# Designing a minibinder for a Brevundimonas winged helix protein

The target is a winged helix DNA-binding domain-containing protein from Brevundimonas.

Target sequence: MTAEPSVDPAFSHRLRTGVMAYLSTAEAADFTELALALAAPNNSLSSHLTRLETAGYIELRRGFLGRKPRTRVVLTVTGRAAWERYLGALG

Starting binder: SKKYEKIMGFLFPLFVMLYLEAREKGEITDKMKKIGKKIKELQKEFRELLKKEEKTGDDNDEKYKKIIKELKKELKEFIKEIKKAQ

This is the structural model for those sequences.
């Protein structure tokens, strides 16, 4: 396990790998789209997105759509590279 | 292409999370590895089509549909293998 290139602490939780898998296709998503697609509770998803942001793998762009809060989640160049290394080693 | 992006956005993360769950339980077989390799190849092909659409503006609906259909088939086989391993 620890000897493989796929041991990146950011990917030690299945929900974080789910987020990265989603963004590997879409490149960006609203928080609500991710929560729906991954069937994830909002509090859990929010915590894991913070972990991915701290790792530099996503950017969180907080704003408003009209009067409603909106968080957009964007895959970074660094995050895509890390994901491709992880995915390539998966197996 | 937007509808197919949503479908892939559901299917590919589902595969990844199922694979990791099976790996955690020690249930990954050689057949599962082969299926997973095919699913990863299909997702890469899908991303290449998205890049081509961005460059040319052409939406090849049938190519997207074919990739999704094949990925669904492979994912169903993966799930059957999970059940056999339990």
């Amino acid at each position: 396990m620890t000897a493989e290139p796929s041991v990146d602490p950011a990917f030690s939780h299945r929900l974080r790998t789910g987020v990265m898998a989603y963004l590997s296709t879409a490149e960006a998503a609203d928080f609500t789209e991710l929560a729906l697609a991954l069937a994830a509770p909002n509090n859990s998803l929010s915590s894991h997105l913070t972990r991915l942001e701290t790792a530099g793998y996503i950017e969180l762009r907080r704003g408003f759509l009209g009067r409603k809060p909106r968080t957009r989640v964007v895959l970074t160049v660094t995050g895509r590279a890390a994901w491709e290394r992880y995915l390539g080693a998966l197996g | 292409s937007k509808k197919y992006e949503k479908i892939m956005g559901f299917l590919f993360p589902l595969f990844v999370m199922l694979y990791l769950e099976a790996r955690e339980k020690g249930e990954i077989t050689d057949k599962m590895k082969k299926i997973g390799k095919k699913i990863k190849e299909l997702q890469k092909e899908f991303r290449e089509l998205l890049k081509k659409e961005e460059k040319t503006g052409d939406d090849n609906d049938e190519k997207y549909k074919k990739i999704i259909k094949e990925l669904k088939k492979e994912l169903k086989e993966f799930i059957k293998e999970i059940k056999k391993a339990q």

All structures and binding effects here come from computation, and none has been measured.

## Step 1: Y19->F

Y19, on the binder's first helix, rests against the target's L90 and G91. Set against the starting design, our initial reference, the Y19->F variant is predicted to be an equivalent binder.

Phenylalanine keeps both contacts, so the hydroxyl seems unnecessary. A salt bridge between binder E21 and target R14 also disappears. The reference stays.

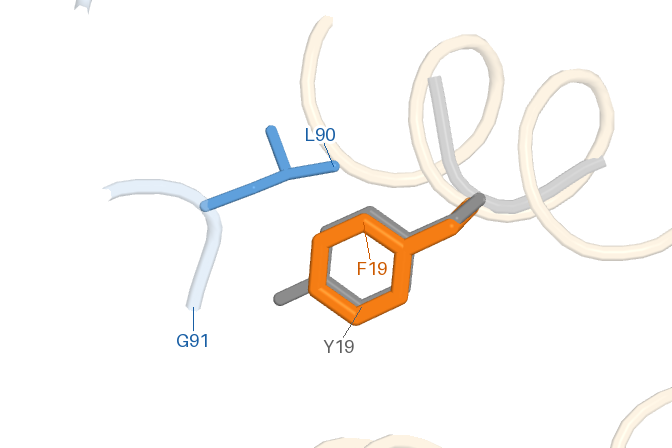
Y19->F beside target L90 and G91, with the old side chain in gray, the new one in orange and target residues in blue. The close-ups each come from a single predicted structure, whose polar contacts are dashed; the discussion ignores those that don't recur across predictions.

## Step 2: V16->Y

V16, also on the first helix, sits against the target's A21 and W83. With tyrosine here, predicted binding suffers badly.

The model cannot place this variant with confidence, so there are no new contacts to read. A space that suits valine probably cannot hold a large aromatic ring. V16 stays.

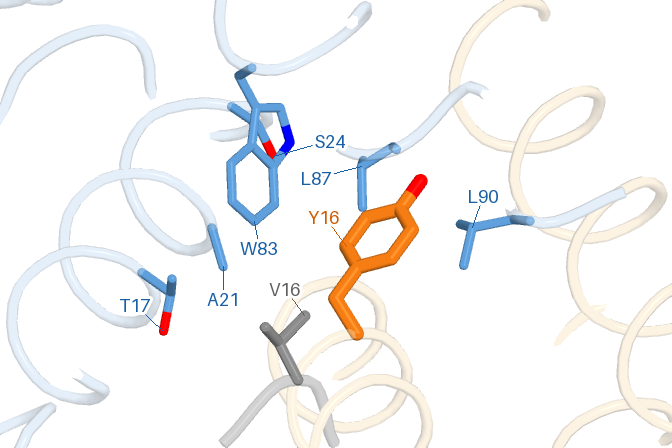
V16->Y among target T17, A21, S24, W83, L87 and L90.

## Step 3: K33->E/Q43->L

On the binder's second helix, K33 touches the target's G91, while Q43 hydrogen bonds to its S24 and T25. When both substitutions are introduced, predicted binding declines sharply, and the pair is dropped.

No reliable arrangement of the complex emerges. Leucine cannot make glutamine's hydrogen bonds, and glutamate brings negative charge near the target chain's end. Either could be responsible.

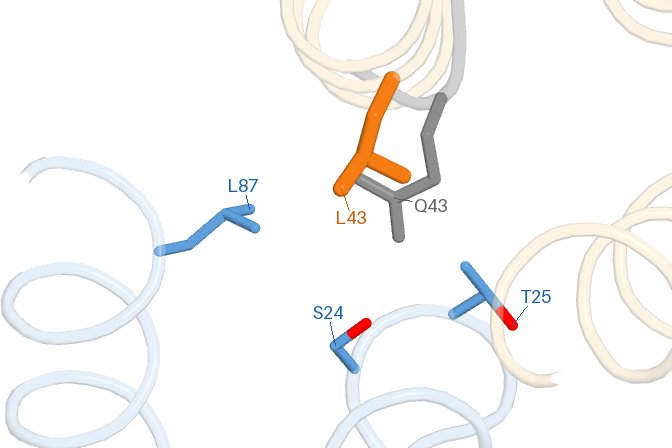
Q43->L near target S24, T25 and L87.

## Step 4: R47->A/L50->R

Further along that helix, R47 forms a salt bridge with the target's E84 but lies near the like-charged R80. Binder L50 grazes target T25. Once both substitutions are made, the binder is expected to grip about as tightly as the reference.

A47 only brushes target S24, while R50 hydrogen bonds to the target's T25 backbone and pairs with its E27. One salt bridge may be standing in for another. Neither substitution is kept.

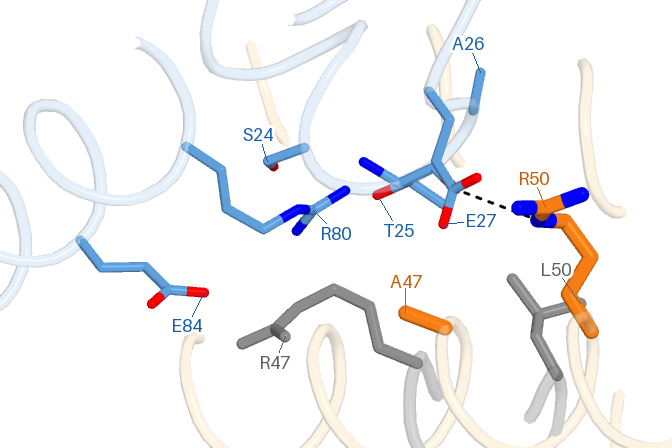
R47->A/L50->R with target S24, T25, A26, E27, R80 and E84.

## Step 5: E5->Q

Near the start of the binder, E5 makes slight contact with the target's A26. For E5->Q, the model expects binding to hold.

Glutamine finds no lasting partner, suggesting that the charge at this peripheral position matters little. E5 remains.

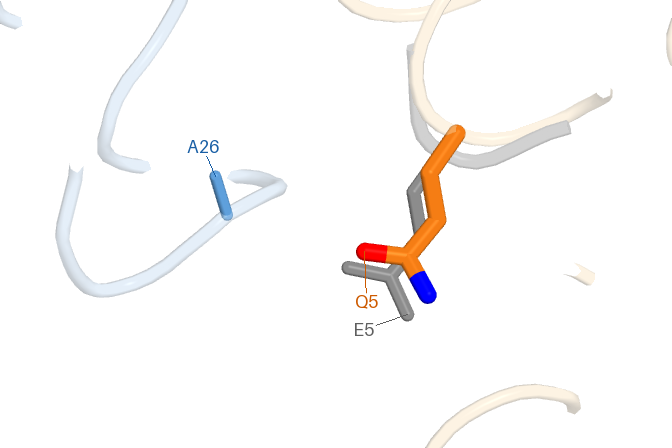
E5->Q near target A26.

## Step 6: L20->N

The binder's L20 lies against the target's T17 and L90. According to the prediction, asparagine makes the binder no better or worse at holding the target.

N20 gives up those contacts and hydrogen bonds to target Y86, which plausibly offsets the lost packing. The reference keeps leucine.

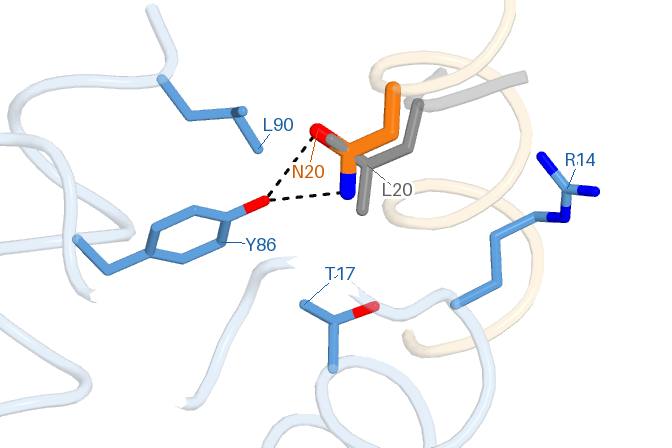
L20->N with target R14, T17, Y86 and L90.

## Step 7: G9->P/K40->E

G9, in the first helix, only skims the target's Y22 and A37. Binder K40 leans on target L87 and hydrogen bonds to the backbone of L87 and L90. Compared with the reference, the double variant is predicted to be a far weaker binder, and it is discarded.

P9 reaches target Y22, T25 and A26, but E40 retains only a faint touch on L90. The binder's P13 also loses target L38, and its E21 loses R14. Proline may strain the helix, and glutamate cannot donate hydrogen bonds to backbone carbonyls as lysine does. Their effects cannot be separated here.

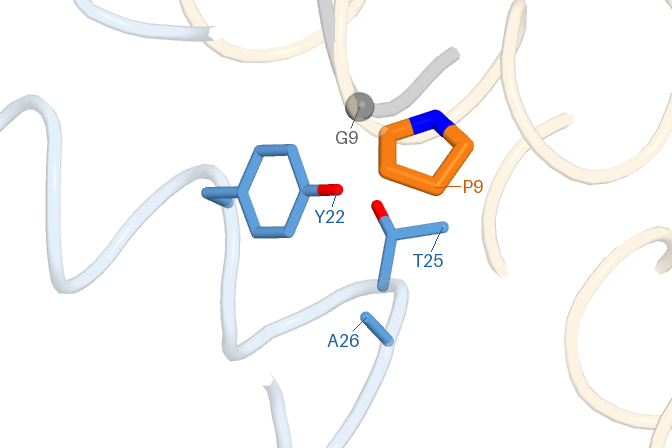
G9->P facing target Y22, T25 and A26.

## Step 8: E21->L

The binder's E21 lies alongside the target's R14 and forms a salt bridge with it. With leucine in its place, predicted binding is essentially unaffected.

L21 makes no consistent contact with the target. As step 1 hinted, this bridge appears dispensable, perhaps because water competes for both charges. The reference is unchanged.

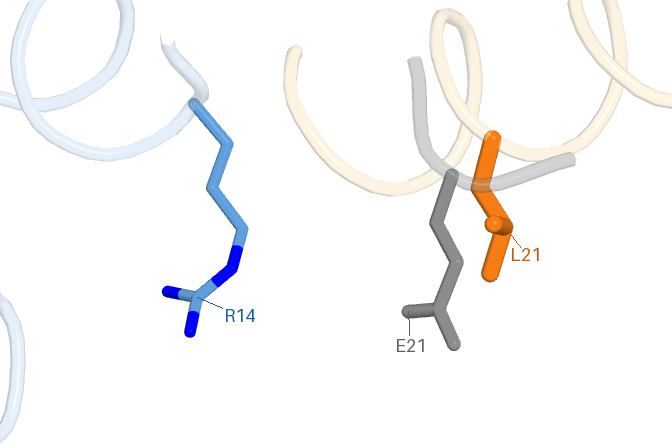
E21->L beside target R14.

## Step 9: L20->S/E21->M

Here both neighbors change: binder L20, which contacts target T17 and L90, and binder E21, the partner of target R14. When the pair enters the reference, predicted binding declines, so it is left behind.

S20 only grazes target R14, T17 and Y86, while M21 lies against R14 without a charge to pair with it. Serine may be too short to provide either leucine's packing or asparagine's hydrogen bond, though the methionine could also contribute.

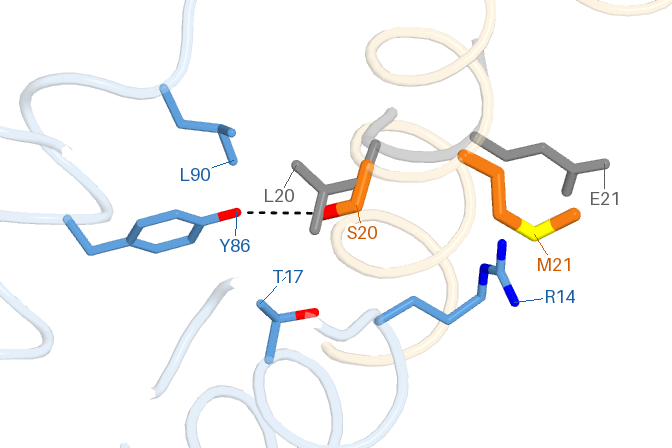
L20->S/E21->M with target R14, T17, Y86 and L90.

## Step 10: R47->L

This time binder R47, which pairs with target E84 near R80, changes alone. Once it becomes leucine, the binder is expected to grip more loosely than the reference.

L47 makes only glancing contact with target S24 and T25. The lost salt bridge is a likely cause, since nothing replaces it as R50 may have done in step 4. R47 stays.

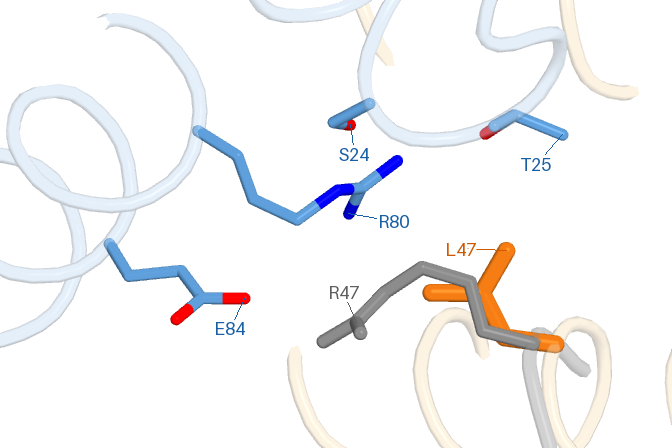
R47->L with target S24, T25, R80 and E84.

## Step 11: F10->D

The binder's F10 has just a light contact with the target's A37. For F10->D, the model expects binding to fall.

Aspartate touches A37 just as lightly, so the contacts do not explain the result. Its poor fit for helices is one possibility. F10 is retained.

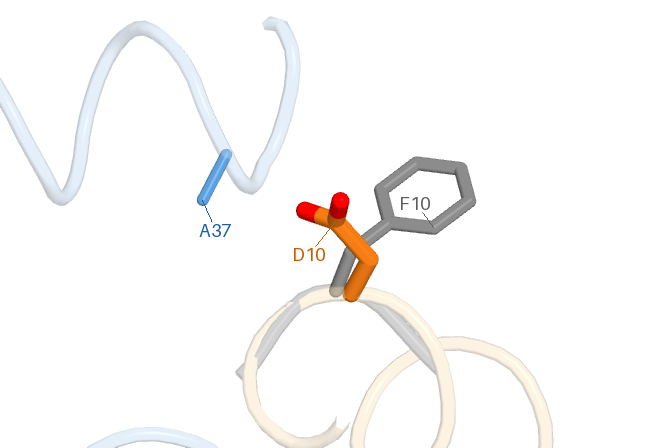
F10->D near target A37.

## Step 12: G9->A

Binder G9, with its faint contacts to target Y22 and A37, now changes alone. According to the prediction, alanine makes the binder better at holding the target.

A9 settles against target Y22 and T25, and binder F10 now sits firmly against A37. The methyl group likely fills a small gap, and alanine also favors a helix more than glycine does. This variant becomes the reference.

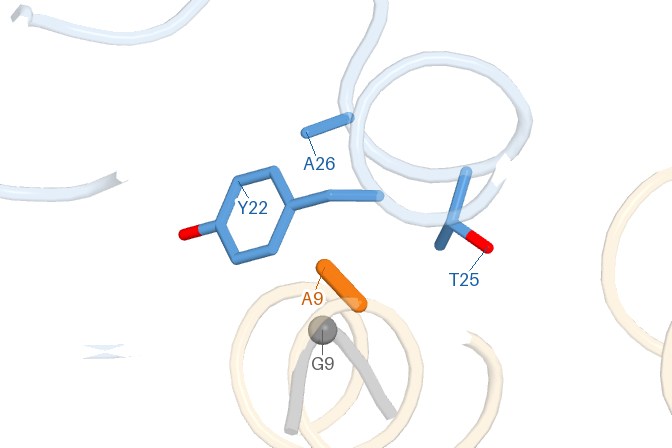
G9->A facing target Y22, T25 and A26.

## Step 13: K6->E/A9->I

In the reference, binder K6 forms a salt bridge with target E33, and binder A9 contacts Y22 and T25. The K6->E/A9->I variant is predicted to be a much weaker binder and is not kept.

E6 has no stable partner, while I9 extends to target A26. Binder K40 loses its hydrogen bond to target L90, and binder F46 loses T25. Repulsion from E33, crowding by isoleucine, or both may be shifting the binder.

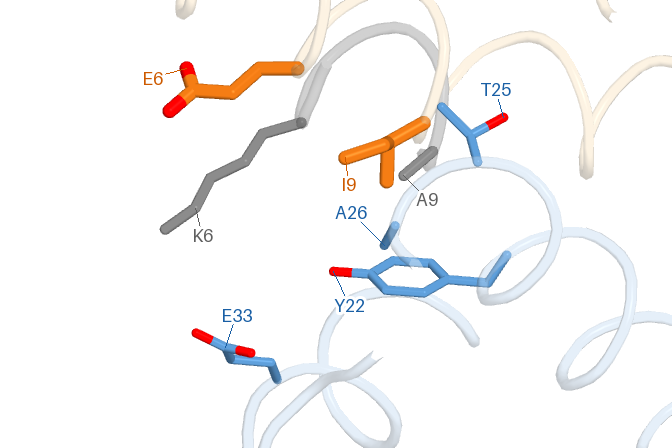
K6->E/A9->I with target Y22, T25, A26 and E33.

## Step 14: F12->I/L20->Y

Binder F12 spans the target's A21 and L87, while binder L20 meets R14, T17 and L90. With both replaced, predicted binding suffers heavily, and the reference stands.

I12 only brushes target A21 and T25. Y20 turns toward target S12, H13 and R14, hydrogen bonding to the backbone of the first two. Binder M8, Y19 and K40 each lose a contact. The missing phenylalanine ring may leave a hollow, or tyrosine may displace the helix.

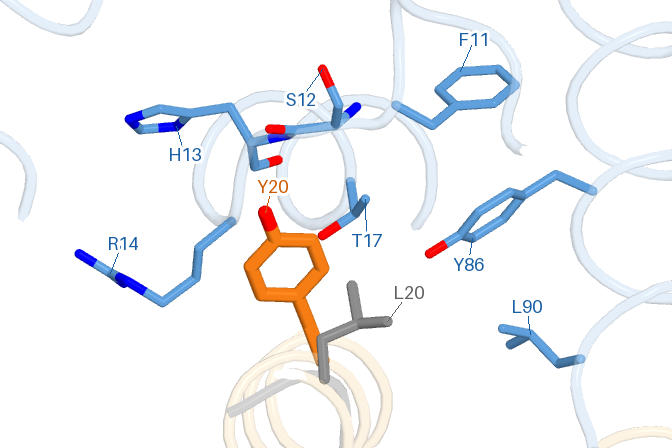
L20->Y with target F11, S12, H13, R14, T17, Y86 and L90.

## Step 15: K6->R/Y19->A

Binder K6 pairs with target E33, and binder Y19 covers L90 and G91. When these substitutions are introduced, predicted binding declines, so neither goes forward.

R6 preserves the salt bridge, but A19 scarcely reaches target L90. Binder R23 gains contact with L90, while K40 loses its hydrogen bond there. Losing the ring is the likelier cause, although neither substitution is tested alone.

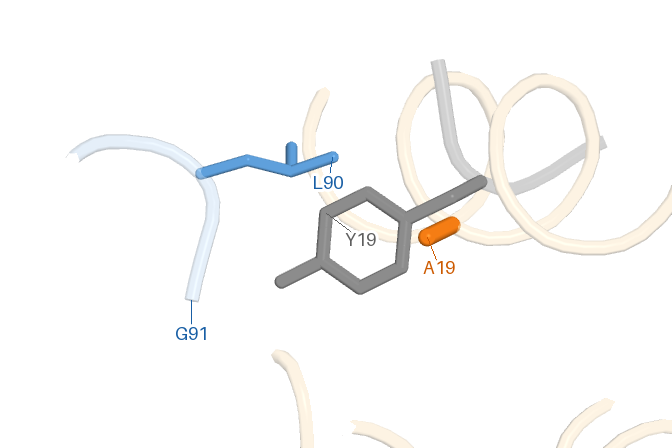
Y19->A beside target L90 and G91.

## Step 16: P13->M/K40->R

Binder P13 sits among the target's G18, A21, Y22 and L38. Binder K40 contacts target L87 and bonds to the backbone of L87 and L90. Once both are replaced, the binder is expected to grip more tightly than the reference.

M13 keeps proline's contacts and adds target A37, while R40 retains the interactions with L87 but not L90. Binder L20 gains target Y86 and R23 gains L90, as Y19 lets go of L90 and G91. Methionine may fill this hydrophobic patch better and relax the helix, but arginine could share the credit. The pair becomes the new reference.

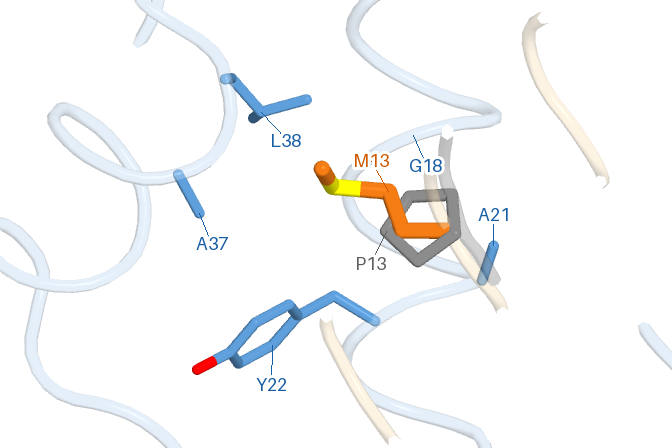
P13->M among target G18, A21, Y22, A37 and L38.

## Step 17: L20->I

Binder L20 now contacts the target's T17, Y86 and L90. For L20->I, the model expects binding to stay level.

Isoleucine meets the same residues, suggesting that this site accepts either shape. Leucine stays.

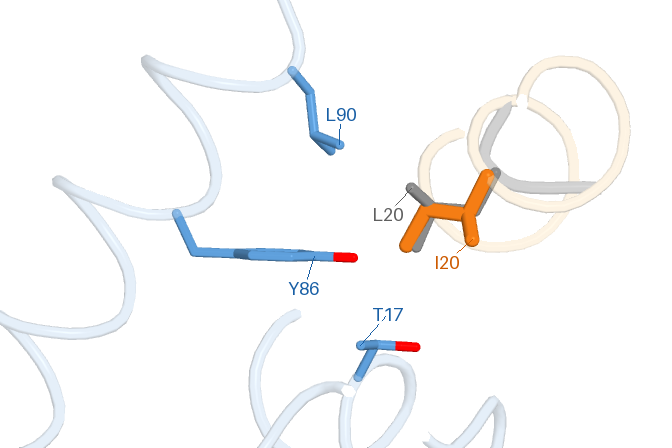
L20->I with target T17, Y86 and L90.

## Step 18: E5->T

Binder E5 now rests against the target's A26. According to the prediction, threonine leaves the binder no better or worse at holding the target.

T5 touches target T25 as well as A26, and binder Q43 gains a hydrogen bond to the target's S24 backbone. These additions apparently count for little, and the substitution is not kept.

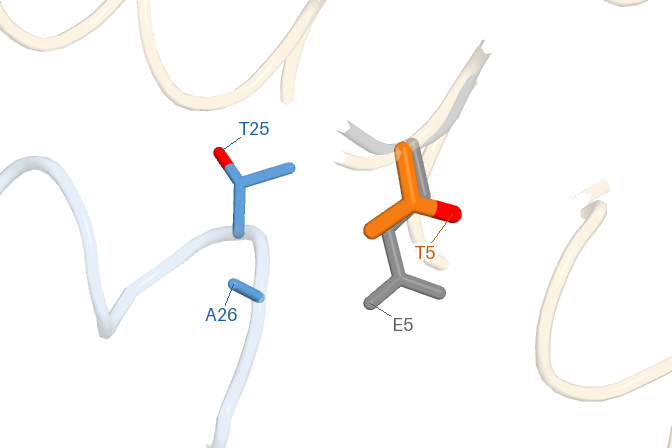
E5->T beside target T25 and A26.

## The final design

The best design comes from step 16 and carries G9->A/P13->M/K40->R. It is predicted to bind far better than the starting design, with a confidently modelled interface.

Final binder: SKKYEKIMAFLFMLFVMLYLEAREKGEITDKMKKIGKKIRELQKEFRELLKKEEKTGDDNDEKYKKIIKELKKELKEFIKEIKKAQ

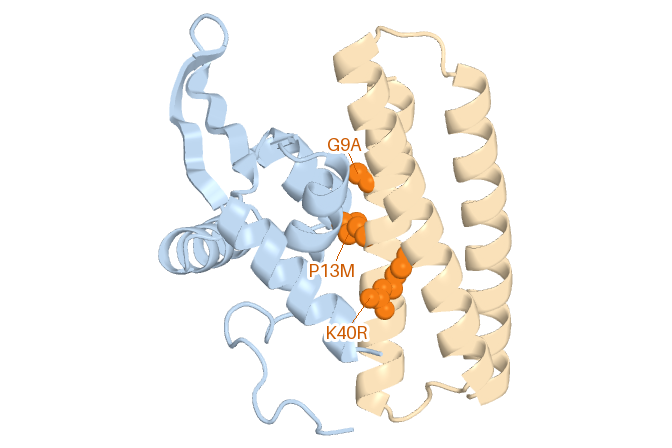
The final complex, with the target in pale blue, the binder in pale orange and side chains that differ from the start as orange spheres.

## What this target wants

The predictions favor a hydrophobic first helix whose side chains match the available space. Alanine at binder position 9 fits against target Y22 and T25. F12 covers target A21 and L87, M13 fills the patch around G18, Y22, A37 and L38, and a compact V16 meets A21 and W83. Binder M8, F10 and M17 extend this surface. Position 20 accepts leucine or isoleucine, and tolerated asparagine in the starting design.

On the second helix, the predictions favor polar partners: arginine or lysine at 40 for the target's L87 backbone, glutamine at 43 for S24 and T25, and arginine at 47 for E84. Binder positions 5 and 21 appear forgiving.

The substitutions to avoid most clearly are tyrosine at 16, aspartate at 10 and leucine at 47, each of which lowers predicted binding alone. Evidence from paired substitutions is less certain, but it argues against glutamate at 6, 33 or 40, proline or isoleucine at 9, loss of the ring at 12 or 19, serine or tyrosine at 20, and leucine at 43.